Side-chain swaps in an antibody against a Bradyrhizobium protein

Our target is an IrrE N-terminal-like domain-containing protein from Bradyrhizobium.

Its sequence: MVITDLKRHFLKLCADEEVDVQWCDNPLKALALSGELEFIRTPCITSEIAYAVAMHELGHIKSRNRSTEQIARERAAWDWARRNALKWTPRMEAYAAASLRWYEDQPSEPAGKPDNQ

The starting antibody Fv, numbered sequentially along each chain: VH: QVQLVQSGAEVKKPGASVKVSCKASGYTDDLVFNHWVRQAPGQGLEWMGTILIVIGSTNYAQKFQGRVSMTRDTSTSTVYMELSSLRYEDTAVYYCARDSDVVEEDDDDLIYQLQVYWGQGTLVTVSS VL: QSVLTQPASVSGSPGQSITISCTGTSSDFGGGSYFSWYQQHPGKAPKLMIYEDSERPSGVSSRFSGSKSGNTASLTISGLQAEDEADYYCFSLASNWSGVFGGGTKLTVL

The two are predicted to dock like this:
Amino acid sequence: MVITDLKRHFLKLCADEEVDVQWCDNPLKALALSGELEFIRTPCITSEIAYAVAMHELGHIKSRNRSTEQIARERAAWDWARRNALKWTPRMEAYAAASLRWYEDQPSEPAGKPDNQ
Amino acid sequence: QVQLVQSGAEVKKPGASVKVSCKASGYTDDLVFNHWVRQAPGQGLEWMGTILIVIGSTNYAQKFQGRVSMTRDTSTSTVYMELSSLRYEDTAVYYCARDSDVVEEDDDDLIYQLQVYWGQGTLVTVSS
Amino acid sequence: QSVLTQPASVSGSPGQSITISCTGTSSDFGGGSYFSWYQQHPGKAPKLMIYEDSERPSGVSSRFSGSKSGNTASLTISGLQAEDEADYYCFSLASNWSGVFGGGTKLTVL
Repeated sequence: MVITDLKRHFLKLCADEEVDVQWCDNPLKALALSGELEFIRTPCITSEIAYAVAMHELGHIKSRNRSTEQIARERAAWDWARRNALKWTPRMEAYAAASLRWYEDQPSEPAGKPDNQ
Repeated sequence: QVQLVQSGAEVKKPGASVKVSCKASGYTDDLVFNHWVRQAPGQGLEWMGTILIVIGSTNYAQKFQGRVSMTRDTSTSTVYMELSSLRYEDTAVYYCARDSDVVEEDDDDLIYQLQVYWGQGTLVTVSS
Repeated sequence: QSVLTQPASVSGSPGQSITISCTGTSSDFGGGSYFSWYQQHPGKAPKLMIYEDSERPSGVSSRFSGSKSGNTASLTISGLQAEDEADYYCFSLASNWSGVFGGGTKLTVL
């Protein structure tokens, strides 16, 4: 598999949708912001799993799921990534499953966080 | 190149617990799965479970659910497997294995291939 | 509880081709399950020979090939050599990242 093709595919999708991209070192700081200026922070695409993470963040923007339940938004983002990926491998699917299980196992988030991005 | 070095052999009594460590050296990435696989003497390979290093999320084989715990310390590049309530049939060699993307340059392209790196194995003997 | 069935042993002569089968249920082979093959020589850790049903890692001879059809994954070794004498395991990773090994096949090169 050519990782460069996966990276090009992701960047083309972002360019087509006018989504700005910032690379980050820490995968746990990946995020997607919707609105007038759309923005993704994601790890550099140097592996198939890093590609899946990037596509997942774009899926948050493109799936347009506005559920108040975080797990529903996560599922929608992964579903979008799976359908729109140039290739979807078993390790990408395993990562999606592991990520969703992490959310299922977390306690409810504390109330009261301000509405900021 | 990734190398996985496991802790040394252990002898345990029935009912005890064992904790096996597996330290990765060389280039490592936290977006990887680490597996634990055991092999009883003269027997085949048995998958015990998997941990996703970056978040610590685990999935255990149903046979071991409730007796196995897999954890990691990303600061030391070390993963752990603890098996409790040991029985004689838990006597086996315990392997850690890690899926890793191997990326090679070919002109301006990065080419992906999968590799699985294995530790040397840890013999755990359960004996009275 | 998945079970992957392999023959206990197979044999071949140097230069021949042999195929090792790995058979499961339709639930083992449907829904995005992918298969890997591992080689294990006595006293050594396993080595990945095939992943994603038919892909070879770097450093694995093109004499090794994998395929999947129906409820059966297959490992084919062409141009059999003495060094190929080992145990071979199929491994299935389901879409929920749950794994299972087949029972293993001892390959003897006569």

Every structure and effect here comes from a computer prediction, and nothing has been measured in a lab.

We begin with heavy D99H, heavy D109S and light S95T, which together are predicted to impair binding severely. In the starting design, heavy Asp99 forms a salt bridge with target Arg91, and heavy Asp109 pairs with target Arg8 while resting on Val2. Light Ser95 only grazes the target. Losing both acids is a plausible cause, but the variant cannot be placed reliably, so we have no new contacts to inspect.

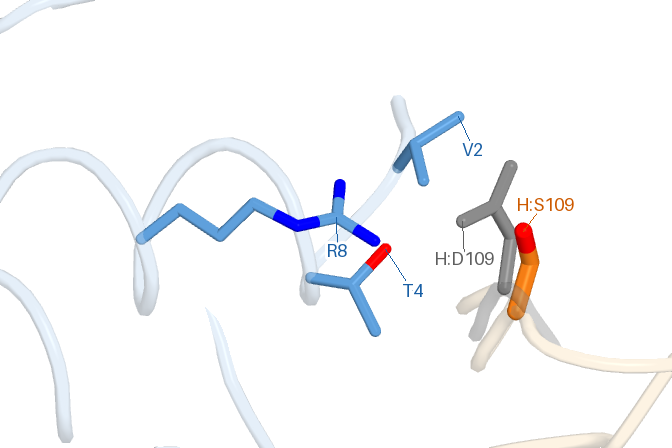
Heavy D109S, with the old side chain in gray, the new one in orange, and target Val2, Thr4 and Arg8 in blue. These views use one predicted model apiece and draw its polar contacts as dashes; the discussion ignores those that don't recur across predictions.

Next come heavy D109Q, heavy Y112H and light S95V, predicted to be harmless but no better. Heavy Gln109 keeps target Val2 and gives up the Arg8 bridge, which suggests that bridge is dispensable. Heavy His112, like the tyrosine, hydrogen-bonds to the target's Met1 backbone and to Glu48, while light Val95 makes no lasting contact. The starting design remains the current lead.

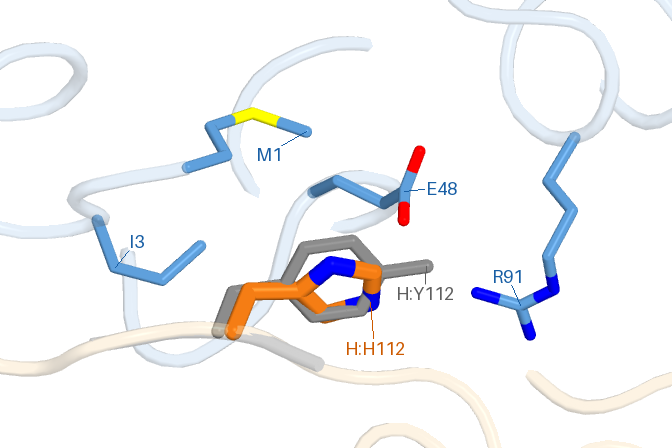
Heavy Y112H beside target Met1, Ile3, Glu48 and Arg91.

Heavy V54F, S57N and D109T are expected to hurt badly. Heavy Val54 sits against target Pro27, Leu28 and Tyr95, and heavy Ser57 hydrogen-bonds to the backbone of target Ala98. Larger side chains may crowd these CDR-H2 sites, though there is no dependable model of the variant to confirm it.

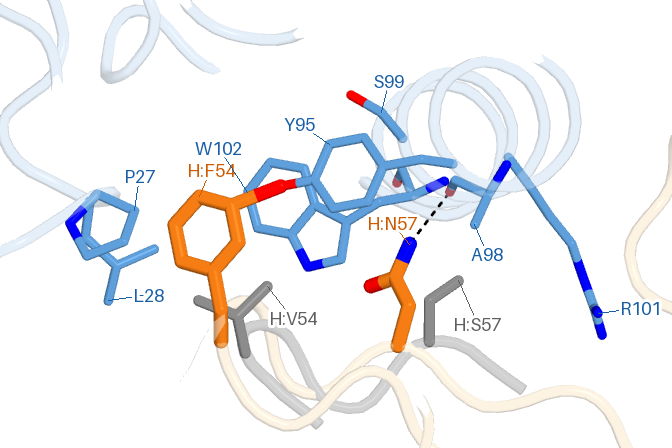
Heavy V54F and S57N with target Pro27, Leu28, Tyr95 and Ala98.

Now take heavy L31Y, F33L and D99V, predicted to be highly damaging. In CDR-H1, heavy Leu31 and Phe33 cover a hydrophobic patch made of target Pro27, Ile49, Ala50, Ala94 and Tyr95. The swaps reshape that cover and also remove an acid facing target Arg91. Either could matter, and again no trustworthy pose emerges.

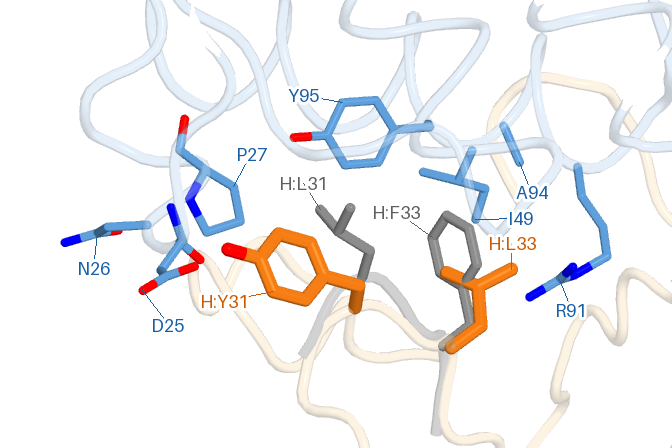
Heavy L31Y and F33L, laid onto the earlier design's pose, near target Pro27, Ile49, Ala94 and Tyr95.

Heavy D29S, D99E and I111V are predicted to improve binding. Heavy Glu99 keeps the salt bridge to target Arg91, and its longer reach may suit that pairing. Heavy Ser29 loses a faint contact with target Ser47, and heavy Val111 stays peripheral. Elsewhere, heavy Phe33 trades target Ile49 for Ala98, heavy Leu110 settles on target Ile3, and heavy Asp101 moves away from the like charge of target Glu48. We cannot credit any one swap, and all three enter the current lead.

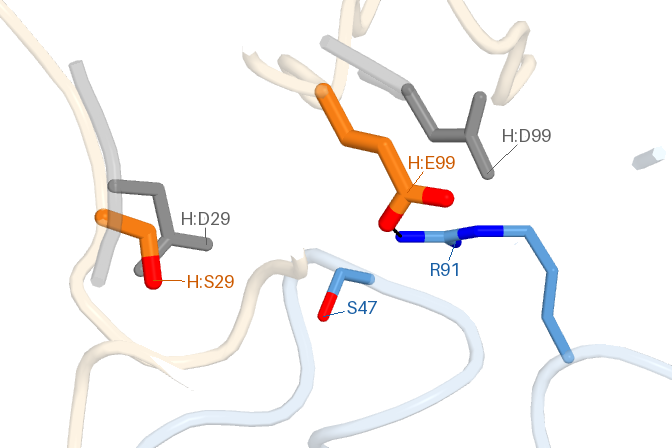
Heavy D99E and D29S with target Ser47 and Arg91.

In CDR-L3, light L93K and S95L are expected to hurt. Both original residues merely brush the target helix around Ala94. Light Leu95 now leans on target Glu93, while light Lys93 finds no steady partner, and heavy Leu110 loses its packing against target Ile3. A greasy side chain against an acid may be poor compensation.

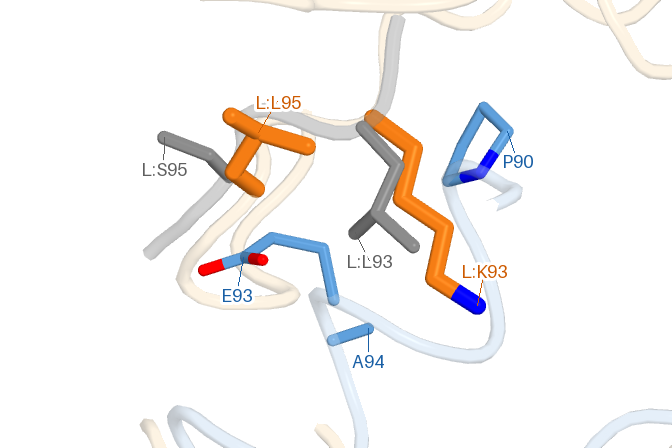
Light S95L and L93K near target Pro90, Glu93 and Ala94.

Back in CDR-H2, heavy I55V with S57Y is predicted to impair binding. Heavy residue 55 moves from target Trp102 to Leu28. Heavy Tyr57 lies against target Ala98 and Trp102 and hydrogen-bonds to the latter, but the serine's bond to the Ala98 backbone is gone. Heavy Phe33 and Leu52 also lose that alanine, so the ring may be wedging its neighbors off the helix.

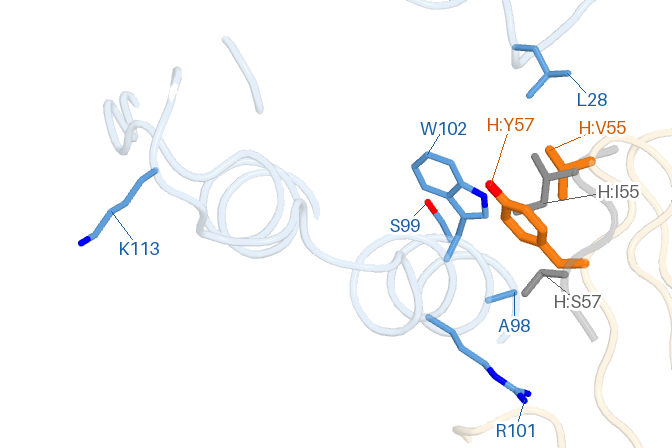
Heavy S57Y and I55V with target Leu28, Ala98 and Trp102.

The pairing of heavy L114Y and light E52L is predicted to be harmful. Heavy Tyr114 rests on target Arg91 as the leucine does. Light Leu52 removes a like charge near target Glu48 and touches Pro90, which sounds attractive. However, heavy Asp109 loses target Arg8, and heavy Leu110 no longer nestles against target Ile3. The cost may lie there, since the local contacts do not explain it.

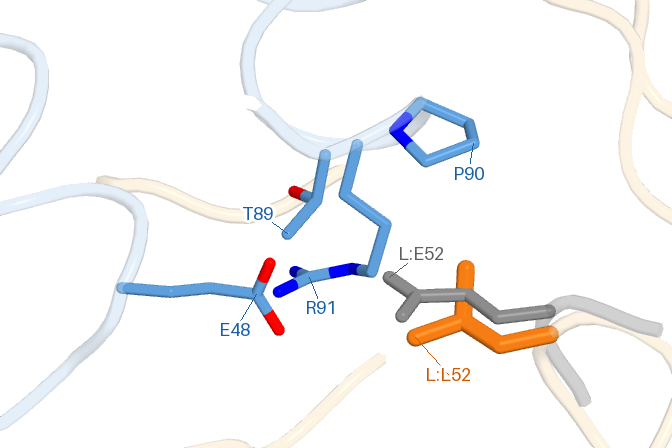
Light E52L among target Glu48, Thr89, Pro90 and Arg91.

With heavy S57K and V103F, the prediction is for greatly impaired binding. A long cation replaces the serine bonded to target Ala98, close to the target's positive Arg101, and a large ring replaces a valine that skims target Thr46. Repulsion or crowding could be responsible, but the variant's placement is too uncertain to say.

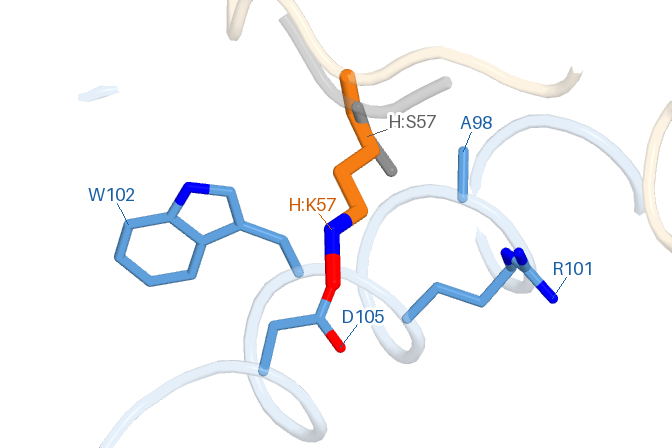
Heavy S57K near target Ala98, Arg101, Trp102 and Asp105.

Heavy L52N, I55D and Y112N are expected to hurt a great deal. Heavy Asn52 exchanges packing on target Tyr95 and Ala98 for a hydrogen bond to the Ala94 backbone. Heavy Asp55 leaves target Trp102 for a salt bridge with Arg101, and heavy Asn112 holds target Met1 and Glu48 but loses Arg91. The whole pose shifts, and heavy Leu31 comes off target Pro27, Ile49 and Ala50. New polar bonds apparently cannot replace that hydrophobic seating.

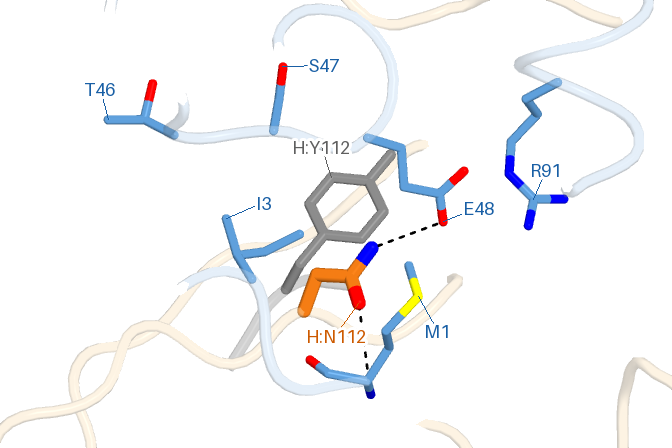
Heavy Y112N with target Met1, Ile3, Glu48 and Arg91.

Now consider heavy V103G and light S95G, a variant predicted to be helpful. Where the valine only skims target Thr46, heavy Gly103 bonds to it backbone to backbone, and heavy Asp101 gains a hydrogen bond to the backbone of target Ile49. Glycine's flexibility may let CDR-H3 lie closer. Light Gly95 remains as marginal as the serine, though we cannot exclude a contribution. Both swaps join the current lead.

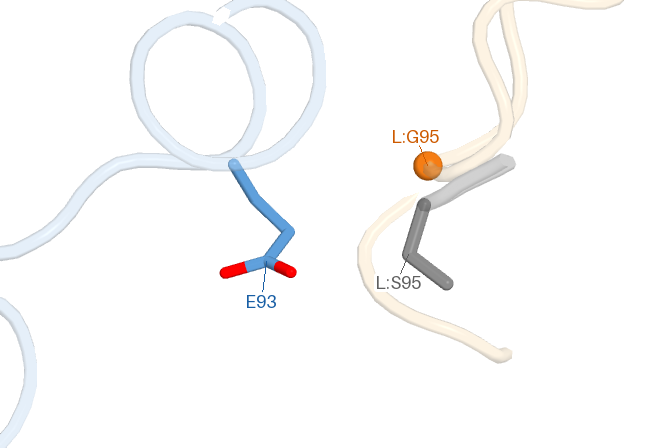
Light S95G beside target Glu93.

Heavy Y27R, L31I and V111L are predicted to be damaging. Heavy residue 27 has no steady contact either way, and heavy Leu111 gains packing on target Val2. Heavy Ile31 keeps target Pro27 and Tyr95 but exchanges Pro43 and Ala50 for Ile49, while heavy Asp101 loses its bond to that isoleucine's backbone. Leucine's branching may simply fit this patch better.

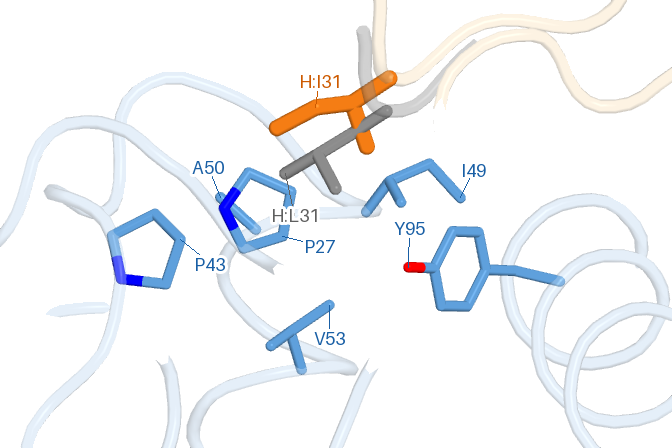
Heavy L31I among target Pro27, Pro43, Ile49, Ala50 and Tyr95.

Heavy L110Q with light G95S is predicted to be very harmful. Heavy Leu110 pairs its backbone with target Ile3 and Thr4 and packs against Ile3 and Thr46. Glutamine loses all of this and only grazes target Met1 and Val2. Light Ser95 stays marginal, as in earlier leads, so the heavy swap is the likelier cause. Perhaps the hydrophobic side chain holds the backbone in register.

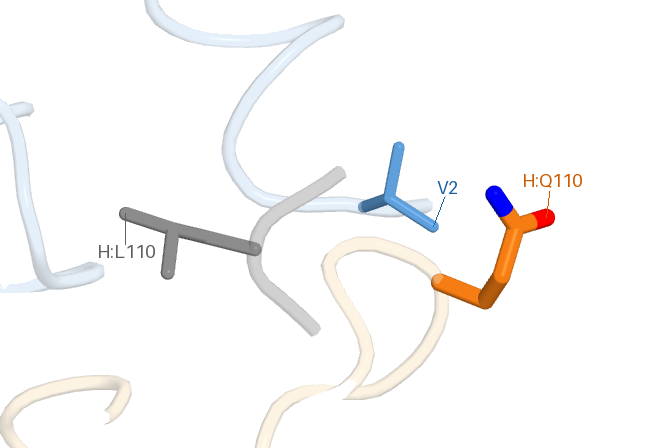
Heavy L110Q near target Val2, with the old binder laid onto the new pose.

We turn to heavy L31A and I55N, which are expected to hurt. Heavy Ala31 scarcely reaches target Pro27 and Tyr95, where leucine packs, and heavy Asn55 keeps target Trp102 but loses Ser99. Backbone pairings from heavy Gly103 to target Thr46 and heavy Leu110 to target Thr4 also disappear, suggesting that poorer packing here loosens CDR-H3 too.

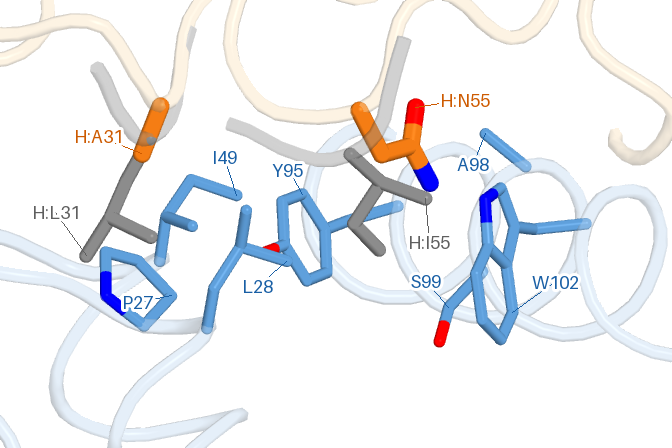
Heavy L31A and I55N with target Pro27, Tyr95, Ser99 and Trp102.

Heavy Y112D, light G32Y and light W97G are predicted to be advantageous. Heavy Asp112 retains the contacts with target Met1 and Ile3 and, despite sitting near Glu48, forms a salt bridge to Arg91 as heavy Glu99 loses its own. Light Tyr32 spreads over target Trp88, Pro90 and Glu93, where glycine hardly reaches Pro90. Light Gly97 gives up the tryptophan's contact with target Ala98. The new packing and charge pairing may outweigh the losses, and the three swaps are kept together.

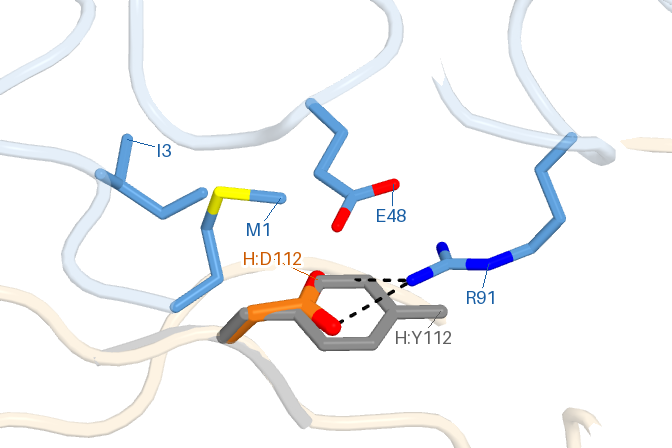
Heavy Y112D with target Met1, Ile3, Glu48 and Arg91.

That variant is the best overall, and it is predicted to bind far better than the start. It carries heavy D29S, D99E, V103G, I111V and Y112D, with light G32Y, S95G and W97G.

Its sequence: VH: QVQLVQSGAEVKKPGASVKVSCKASGYTSDLVFNHWVRQAPGQGLEWMGTILIVIGSTNYAQKFQGRVSMTRDTSTSTVYMELSSLRYEDTAVYYCARESDVGEEDDDDLVDQLQVYWGQGTLVTVSS VL: QSVLTQPASVSGSPGQSITISCTGTSSDFGGYSYFSWYQQHPGKAPKLMIYEDSERPSGVSSRFSGSKSGNTASLTISGLQAEDEADYYCFSLAGNGSGVFGGGTKLTVL

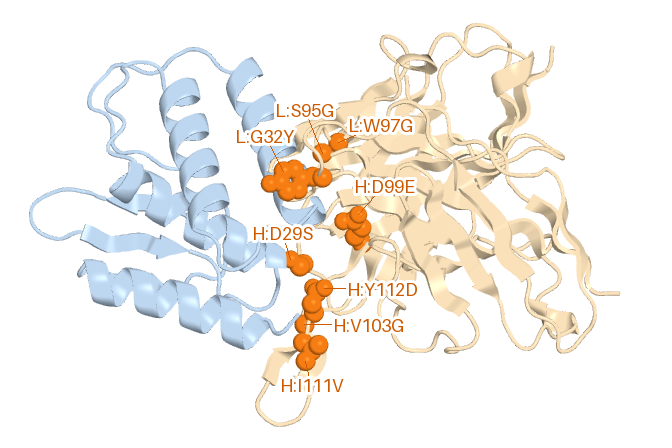
The whole final complex, with the target pale blue, the binder pale orange and side chains that differ from the start as orange spheres.

So what does this target want? The swaps come in groups, so each preference is an inference. The predictions favor closely fitting hydrophobic side chains at heavy Leu31, Phe33, Leu52, Val54 and Ile55, covering the target around Pro27, Tyr95, Ala98 and Trp102. Beside them, they favor a small hydrogen-bonding serine at heavy 57.

In CDR-H3, they favor glycine at heavy 103 against target Thr46, and leucine at heavy 110, whose backbone joins that of heavy 112 in bonding to the target's N-terminus. Target Arg91 draws acidic partners, which in the final model are heavy Asp101, heavy Asp112 and light Glu52. Around target Pro90, the favored design places aromatic rings, light Tyr32 and Tyr34.

The predictions argue against bulk at heavy 57, reshaping or shrinking heavy Leu31, and polar replacements at heavy 52, 55 or 110. Both variants lacking an acid at heavy 99 also fare badly. Above all, they disfavor gaining a new contact at the expense of the hydrophobic packing and backbone bonds already in place.